The target is a ribbon-helix-helix domain-containing protein from Alphaproteobacteria.

Target sequence: MIRKHSVSLHGHRTSFSLEDDFYTELTRIADARDLSLAALIAEIDDARDGEINLSSAIRLFVLAEVKARR

Starting nanobody, numbered sequentially along the chain: QVQLVETGGGLVQAGGSLRLSCAASGSTAGVLVTGWFRQAPGKEREFVATITIVFGKLYYADSVKGRFTISRDNGKNMVYLQMHSLKPEDTAIYYCAASLGLKAKEPRYMNYWGQGTQVTVSS

Here is the predicted structure of the unmutated complex.
């Protein structure tokens, strides 16, 4: 199921949509890195250079992290 | 465990060009940033150029922008630094580095380092 989420990044509210399994994995990654979910999303947003939308950047990041476990 | 090996260093005249290569081996799937740092005699290790793996964003130190180009072979464990218009001030040991995090510009964020390759630019 895809859900809309909202987060404050650098003082601005932004939203993104993620399927439940991606959101669960993003939360696990944040916990493993001792980051808040907002802090991890801010790092992804900074790293994506604005060339892809935030939801896609998050999905690609999660995919890369899951592949690294194997 | 990631092992990094640099090649391509050497002696070159000012104004010349050199291409450095970095081969990564071991478990590289978790690496998010890779690139190059350098250390001149008597100075601290400094950022040169890095690339983010997932998003492909490139970062350059101001002192090398326009002269150096970082590139990566997608699907391979190779990163390159093409250096042009070399100056005596570029003389340093050049290190390949890799990070498991997303921060790209400071040595303290790098988790793995190569042994370094000497670049010497003569006038």
């Amino acid at each position: 199921m895809i859900r809309k989420h909202s987060v404050s990044l650098h003082g601005h509210r932004t939203s993104f949509s993620l399927e439940d399994d991606f959101y669960t994995e993003l939360t696990r990654i944040a916990d493993a890195r001792d980051l808040s979910l907002a802090a991890l999303i801010a790092e992804i947003d900074d790293a994506r250079d604005g060339e892809i939308n935030l939801s896609s950047a998050i999905r690609l990041f999660v995919l890369a992290e899951v592949k690294a476990r194997r | 465990q990631v092992q990094l090996v640099e090649t391509g260093g050497g002696l070159v005249q000012a104004g010349g060009s050199l291409r450095l290569s970095c081969a990564a081996s071991g478990s590289t799937a978790g690496v998010l940033v890779t690139g190059w740092f350098r250390q001149a005699p008597g100075k601290e290790r400094e950022f040169v150029a890095t690339i983010t793996i997932v998003f492909g964003k490139l970062y350059y130190a101001d002192s090398v922008k326009g002269r150096f180009t970082i590139s990566r072979d997608n699907g391979k464990n190779m990163v390159y630094l093409q250096m042009h218009s070399l100056k005596p001030e570029d003389t340093a040991i050049y290190y390949c580095a890799a990070s498991l995090g997303l921060k790209a510009k400071e040595p303290r964020y790098m988790n793995y380092w190569g042994q370094g390759t000497q670049v010497t630019v003569s006038s």

All structures and effects on binding here are a prediction model's presumably reasonable guesses, and none has been measured.

## Candidate 1: position 30

Changing Gly30 to Glu in the nanobody's CDR1 leaves the ranking about where it was. Neither version settles into a reliable position on the target, so there are no contacts to interpret, and the starting design remains the parent sequence.

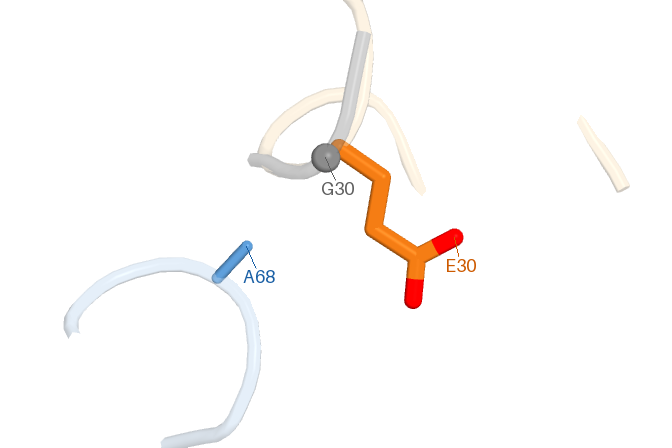
Gly30 to Glu near target Ala68, with the old side chain in gray, the new one in orange and target residues in blue. Here and below, any dashes link polar atoms that lie close in one sampled model; only those that persist from model to model count as bonds in the text.

## Candidate 2: position 55

Phe55 to Gly, in CDR2, ranks worse and is dropped. The binding mode is still uncertain, but losing the ring may remove useful hydrophobic surface, and glycine may also loosen the loop.

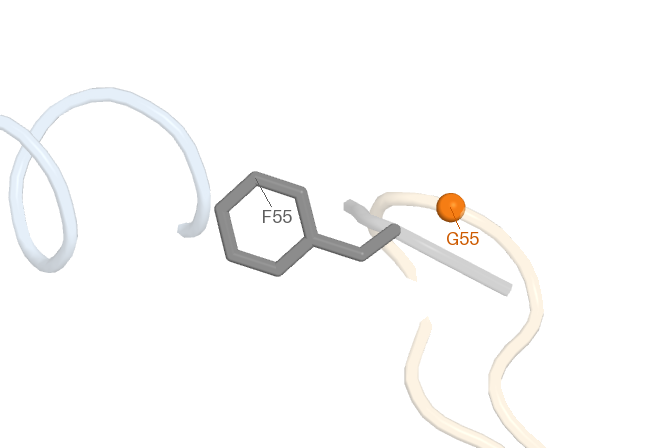
Phe55 to Gly, with the old binder laid onto the new pose and no target residue near enough to draw.

## Candidate 3: position 102

Leu102 to Gly, in CDR3, is predicted to diminish binding, so leucine stays. Again neither complex is well defined, and I can only infer that this hydrophobic side chain is worth having.

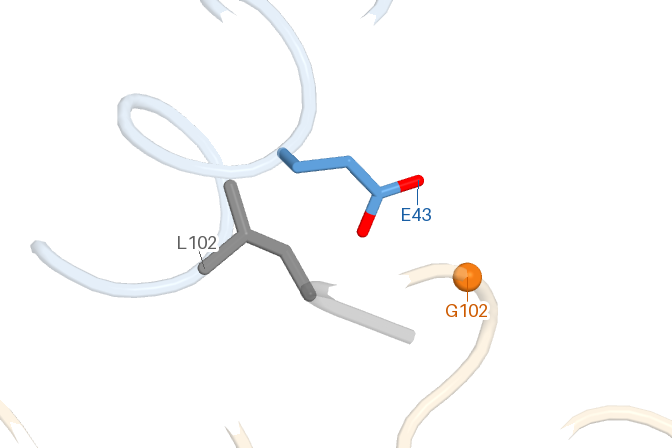
Leu102 to Gly near target Glu43, with the old binder laid onto the new pose.

## Candidate 4: position 30

Gly30 to Arg ranks better and gives us a new parent sequence. The nanobody now adopts a pose we can read, with its Arg30 just grazing target Ala68. So faint a contact does not explain the gain.

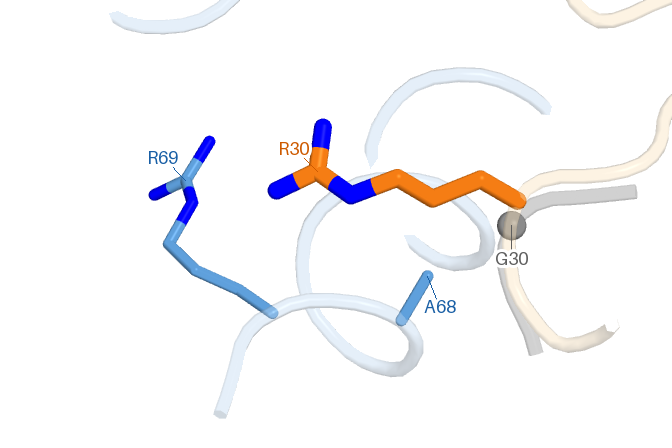
Gly30 to Arg, with target Ala68 and Arg69.

## Candidate 5: position 52

Thr52 to Val, in CDR2, is predicted to boost binding greatly and is carried forward. The threonine only brushes target Ala47, whereas the valine rests against it. The two side chains have nearly the same shape, with a methyl replacing a hydroxyl. The likely benefit is that a nonpolar group now faces the alanine, whose side chain has no hydrogen bond to offer.

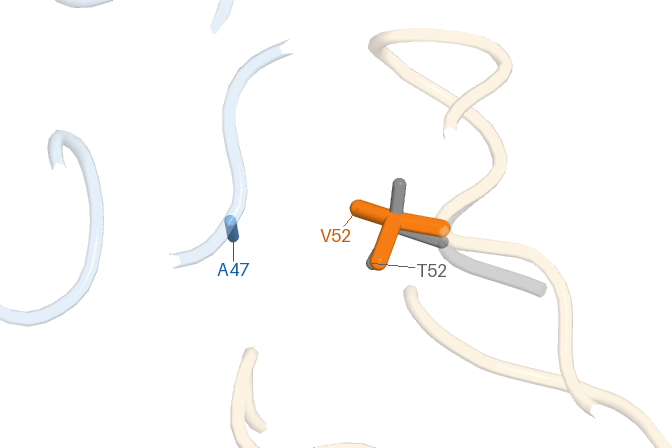
Thr52 to Val, with target Ala47.

## Candidate 6: position 32

With Leu32 to Trp in CDR1, the design ranks far worse, and the change is discarded. Leucine lightly touches target Arg33, Phe61 and Glu65. Tryptophan presses against these, reaches target Ile29 and Leu40, and hydrogen-bonds to Glu65. Binder Arg30 also comes up against target Arg33, gaining a backbone hydrogen bond but bringing positive charges together.

Meanwhile, in CDR2, Val52 loses its contact with target Ala47, Val54 with Leu60, and Phe55 with Arg48. My reading is that the bulky indole shifts the nanobody, making local contacts at the expense of more valuable ones.

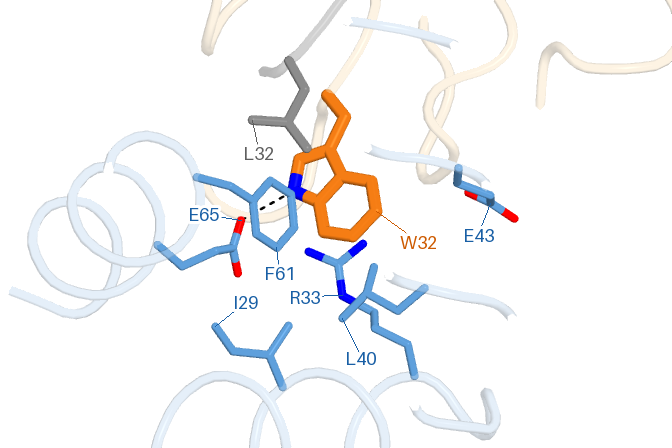
Leu32 to Trp, with target Ile29, Arg33, Leu40, Glu43, Phe61 and Glu65.

## Candidate 7: position 57

Lys57 to Arg, in CDR2, is predicted to be advantageous and joins the parent sequence. Lysine hydrogen-bonds to the backbone of target Asp46. Arginine keeps that bond and also reaches the backbone of Arg48, where the target's helix gives way to a loop. The charge is unchanged, so the gain probably comes from the broad guanidinium group, which can bridge neighboring carbonyls.

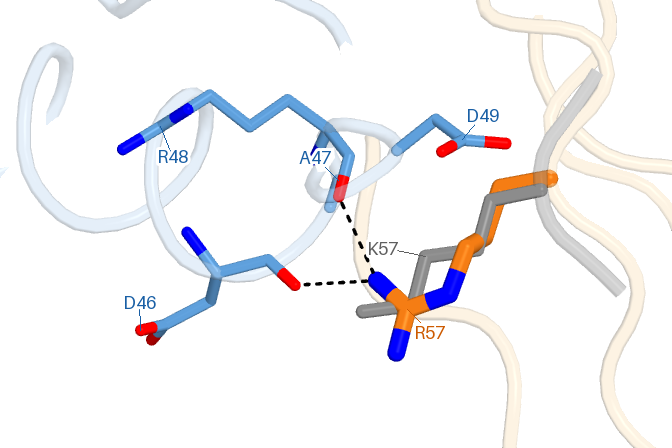
Lys57 to Arg, with target Asp46, Ala47, Arg48 and Asp49.

## Candidate 8: position 103

Lys103 to Arg, in CDR3, makes no appreciable difference to the ranking, and lysine is retained. Both form a salt bridge with target Glu43, though only lysine also packs against it. Either positive group seems to satisfy this carboxylate, and here the guanidinium finds no extra partner.

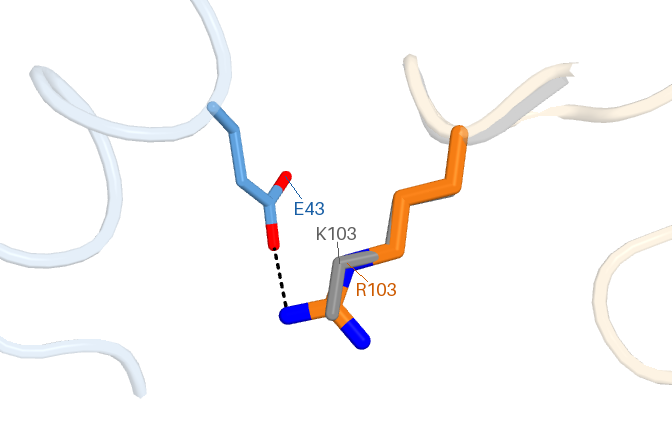
Lys103 to Arg, with target Glu43.

## Candidate 9: position 29

Ala29 to Leu, in CDR1, is predicted to be tolerated, without improving on the parent sequence. Both residues lie against target Ala68, near the end of the target chain. Alanine apparently already supplies what this small contact needs, and it is kept.

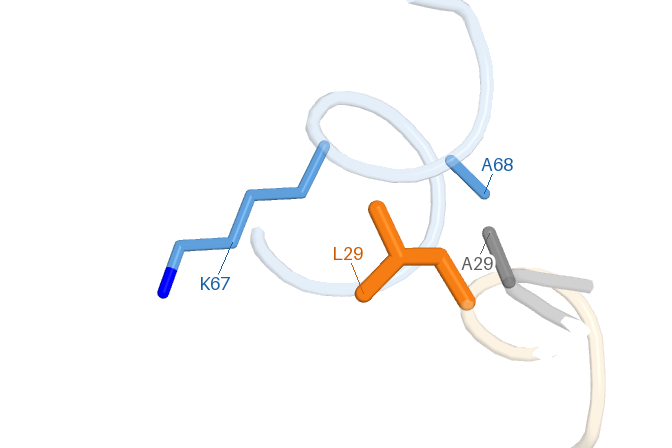
Ala29 to Leu, with target Lys67 and Ala68.

## Candidate 10: position 100

Leu100 to Phe, in CDR3, ranks level with the parent sequence and is not adopted. This position hydrogen-bonds to target Arg33 through its own backbone, which presumably explains why the side chain can be swapped. Binder Leu32 also settles against target Phe61, to no evident benefit.

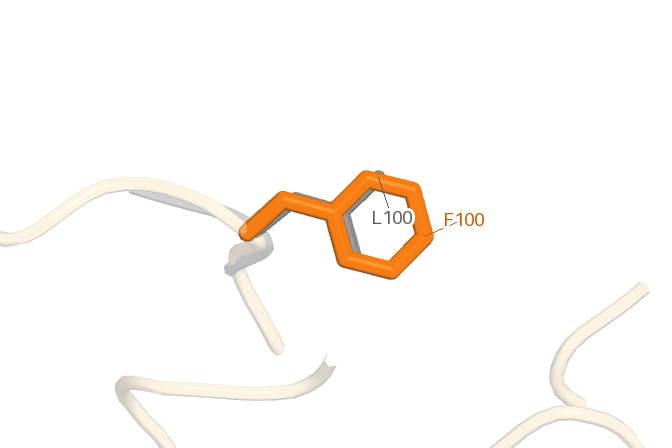
Leu100 to Phe, with no target residue near enough to draw.

## Candidate 11: position 102

Leu102 to Phe is predicted to be severely damaging, so leucine stays. Either side chain lies against target Glu43, Ile44, Ala47 and Phe61, and the differences appear around it. Binder Val54 loses contact with target Ala64, and binder Lys103 no longer packs against Glu43. Binder Leu32 gains contact with Phe61, while binder Arg30 approaches the like-charged target Arg33.

The rigid ring probably fits this hydrophobic patch poorly and displaces its neighbors. Since glycine also ranked worse, the site seems to need a side chain of about leucine's size and shape.

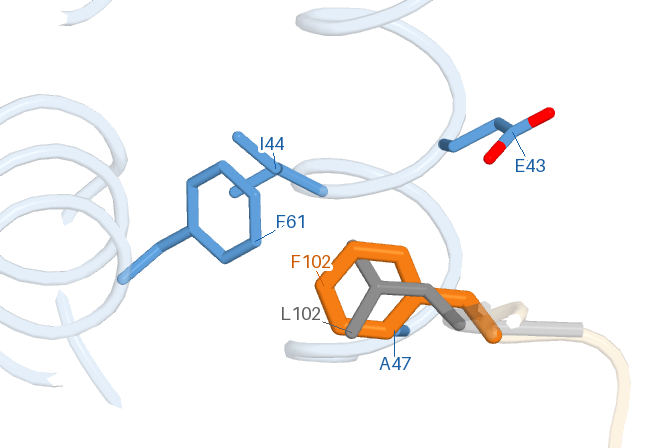
Leu102 to Phe, with target Glu43, Ile44, Ala47 and Phe61.

## Candidate 12: position 58

Leu58 to Thr, in CDR2, is predicted to be neutral and is left behind. Neither residue makes consistent contact with the target, so making this position smaller and more polar likely has little bearing on the interface.

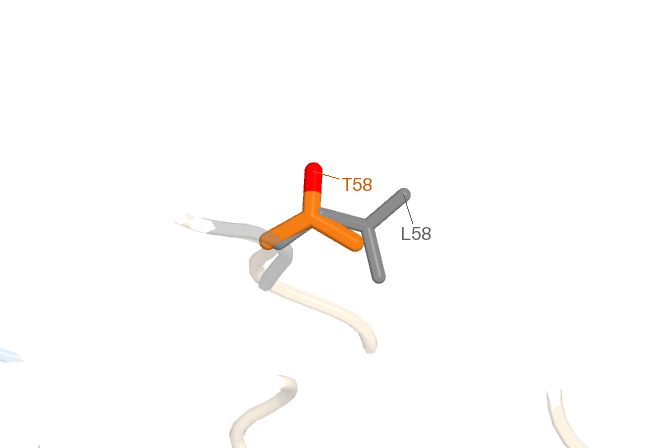
Leu58 to Thr, with no target residue near enough to draw.

## Candidate 13: position 29

Changing Ala29 to Met leaves predicted binding essentially unchanged. The long, flexible methionine keeps the contact with target Ala68 and extends to Lys67. Extra contact at this edge of the site seems to be worth little, and the parent sequence keeps alanine.

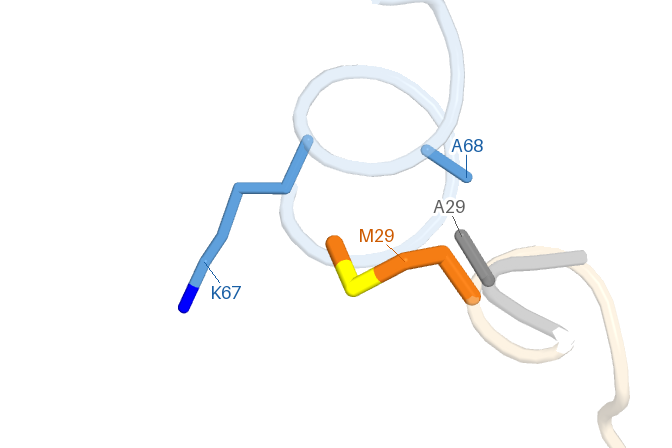
Ala29 to Met, with target Lys67 and Ala68.

## Candidate 14: position 30

Arg30 to Trp ranks about the same, so arginine remains. Where arginine skims target Ala68, tryptophan lies against both Ala68 and Arg69. Positive charge therefore seems unnecessary here. Size alone is no clear explanation either, since glutamate did not improve on glycine in the starting design.

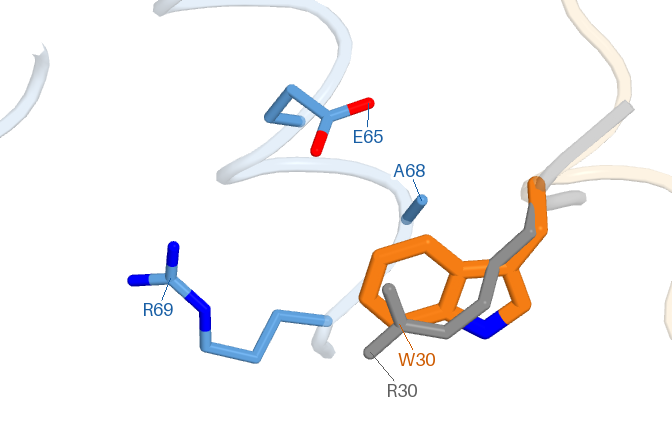
Arg30 to Trp, with target Glu65, Ala68 and Arg69.

## Candidate 15: position 29

The design carrying Ala29 to Phe is predicted to bind worse and is set aside. Phenylalanine meets target Ala68 just as alanine does, so the contacts do not account for the loss. A rigid ring may be harder to accommodate here than the more flexible leucine or methionine.

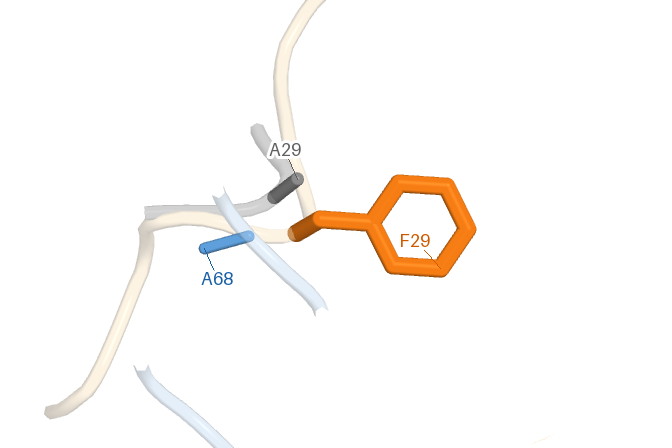
Ala29 to Phe, with target Ala68.

## Candidate 16: position 59

Tyr59 to His, in CDR2, has no clear effect on the ranking, and tyrosine is kept. Tyrosine hydrogen-bonds to the backbone of target Asp46, while the shorter histidine makes no lasting target contact. That bond appears dispensable, perhaps because binder Arg57 engages the same stretch of backbone.

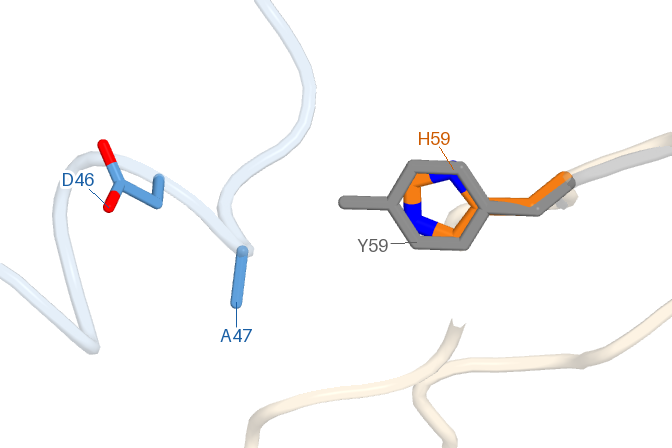
Tyr59 to His, with target Asp46 and Ala47.

## Candidate 17: position 55

Phe55 to Tyr is predicted to be tolerated but brings no gain, and the parent sequence stands. Phenylalanine nestles among target Ile44, Ala47, Arg48, Ile52 and Ala57. Tyrosine keeps most of this packing, giving up Ile44 and adding a hydrogen bond to the backbone of Ala57, and these effects may roughly cancel. Together with the poorer ranking for glycine, this suggests that the ring is what matters.

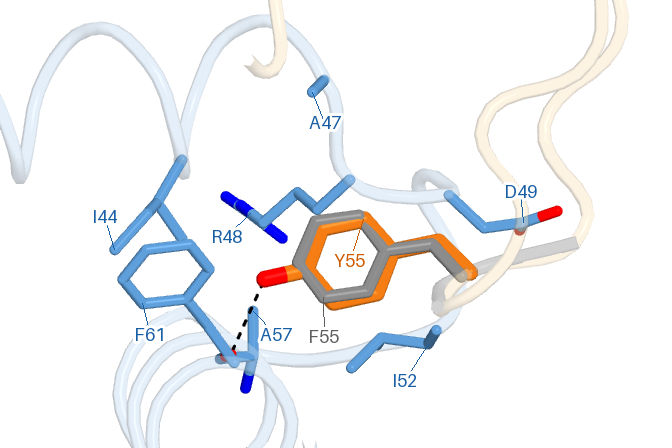
Phe55 to Tyr, with target Ile44, Ala47, Arg48, Ile52 and Ala57.

## What the target wants

The best design is candidate 7, which combines Gly30 to Arg, Thr52 to Val and Lys57 to Arg. It ranks far better than the starting nanobody, though its predicted interface is only moderately confident.

Final sequence: QVQLVETGGGLVQAGGSLRLSCAASGSTARVLVTGWFRQAPGKEREFVATIVIVFGRLYYADSVKGRFTISRDNGKNMVYLQMHSLKPEDTAIYYCAASLGLKAKEPRYMNYWGQGTQVTVSS

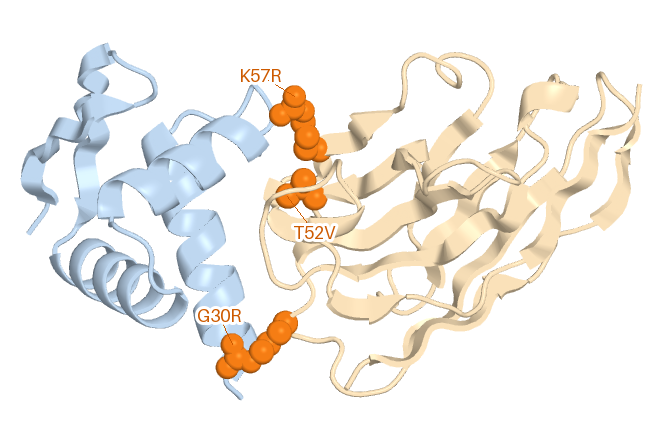
The whole final complex, with the target in pale blue, the binder in pale orange and the side chains that differ from the start as orange spheres.

The predictions favor a closely fitted hydrophobic center, built from CDR2 and CDR3, over target Ile44, Ala47, Ile52, Ala57, Leu60, Phe61 and Ala64. On the binder, that means valine at 52, an aromatic ring at 55 and leucine at 102. Binder Val54 covers target Leu60 and Ala64, although no candidate tests it directly.

Around this center, they favor arginine at binder position 57 to bond with the backbone of target Asp46 and Arg48. Lysine or arginine serves at 103, opposite target Glu43, and position 100 meets target Arg33 through its backbone. Arginine and tryptophan do equally well at 30, and positions 29, 58 and 59 allow some variation.

The changes to avoid, by these predictions, are glycine at binder positions 55 and 102, phenylalanine at 29 and, above all, tryptophan at 32 or phenylalanine at 102. Added bulk that disturbs the existing packing appears to cost more than its new contacts return.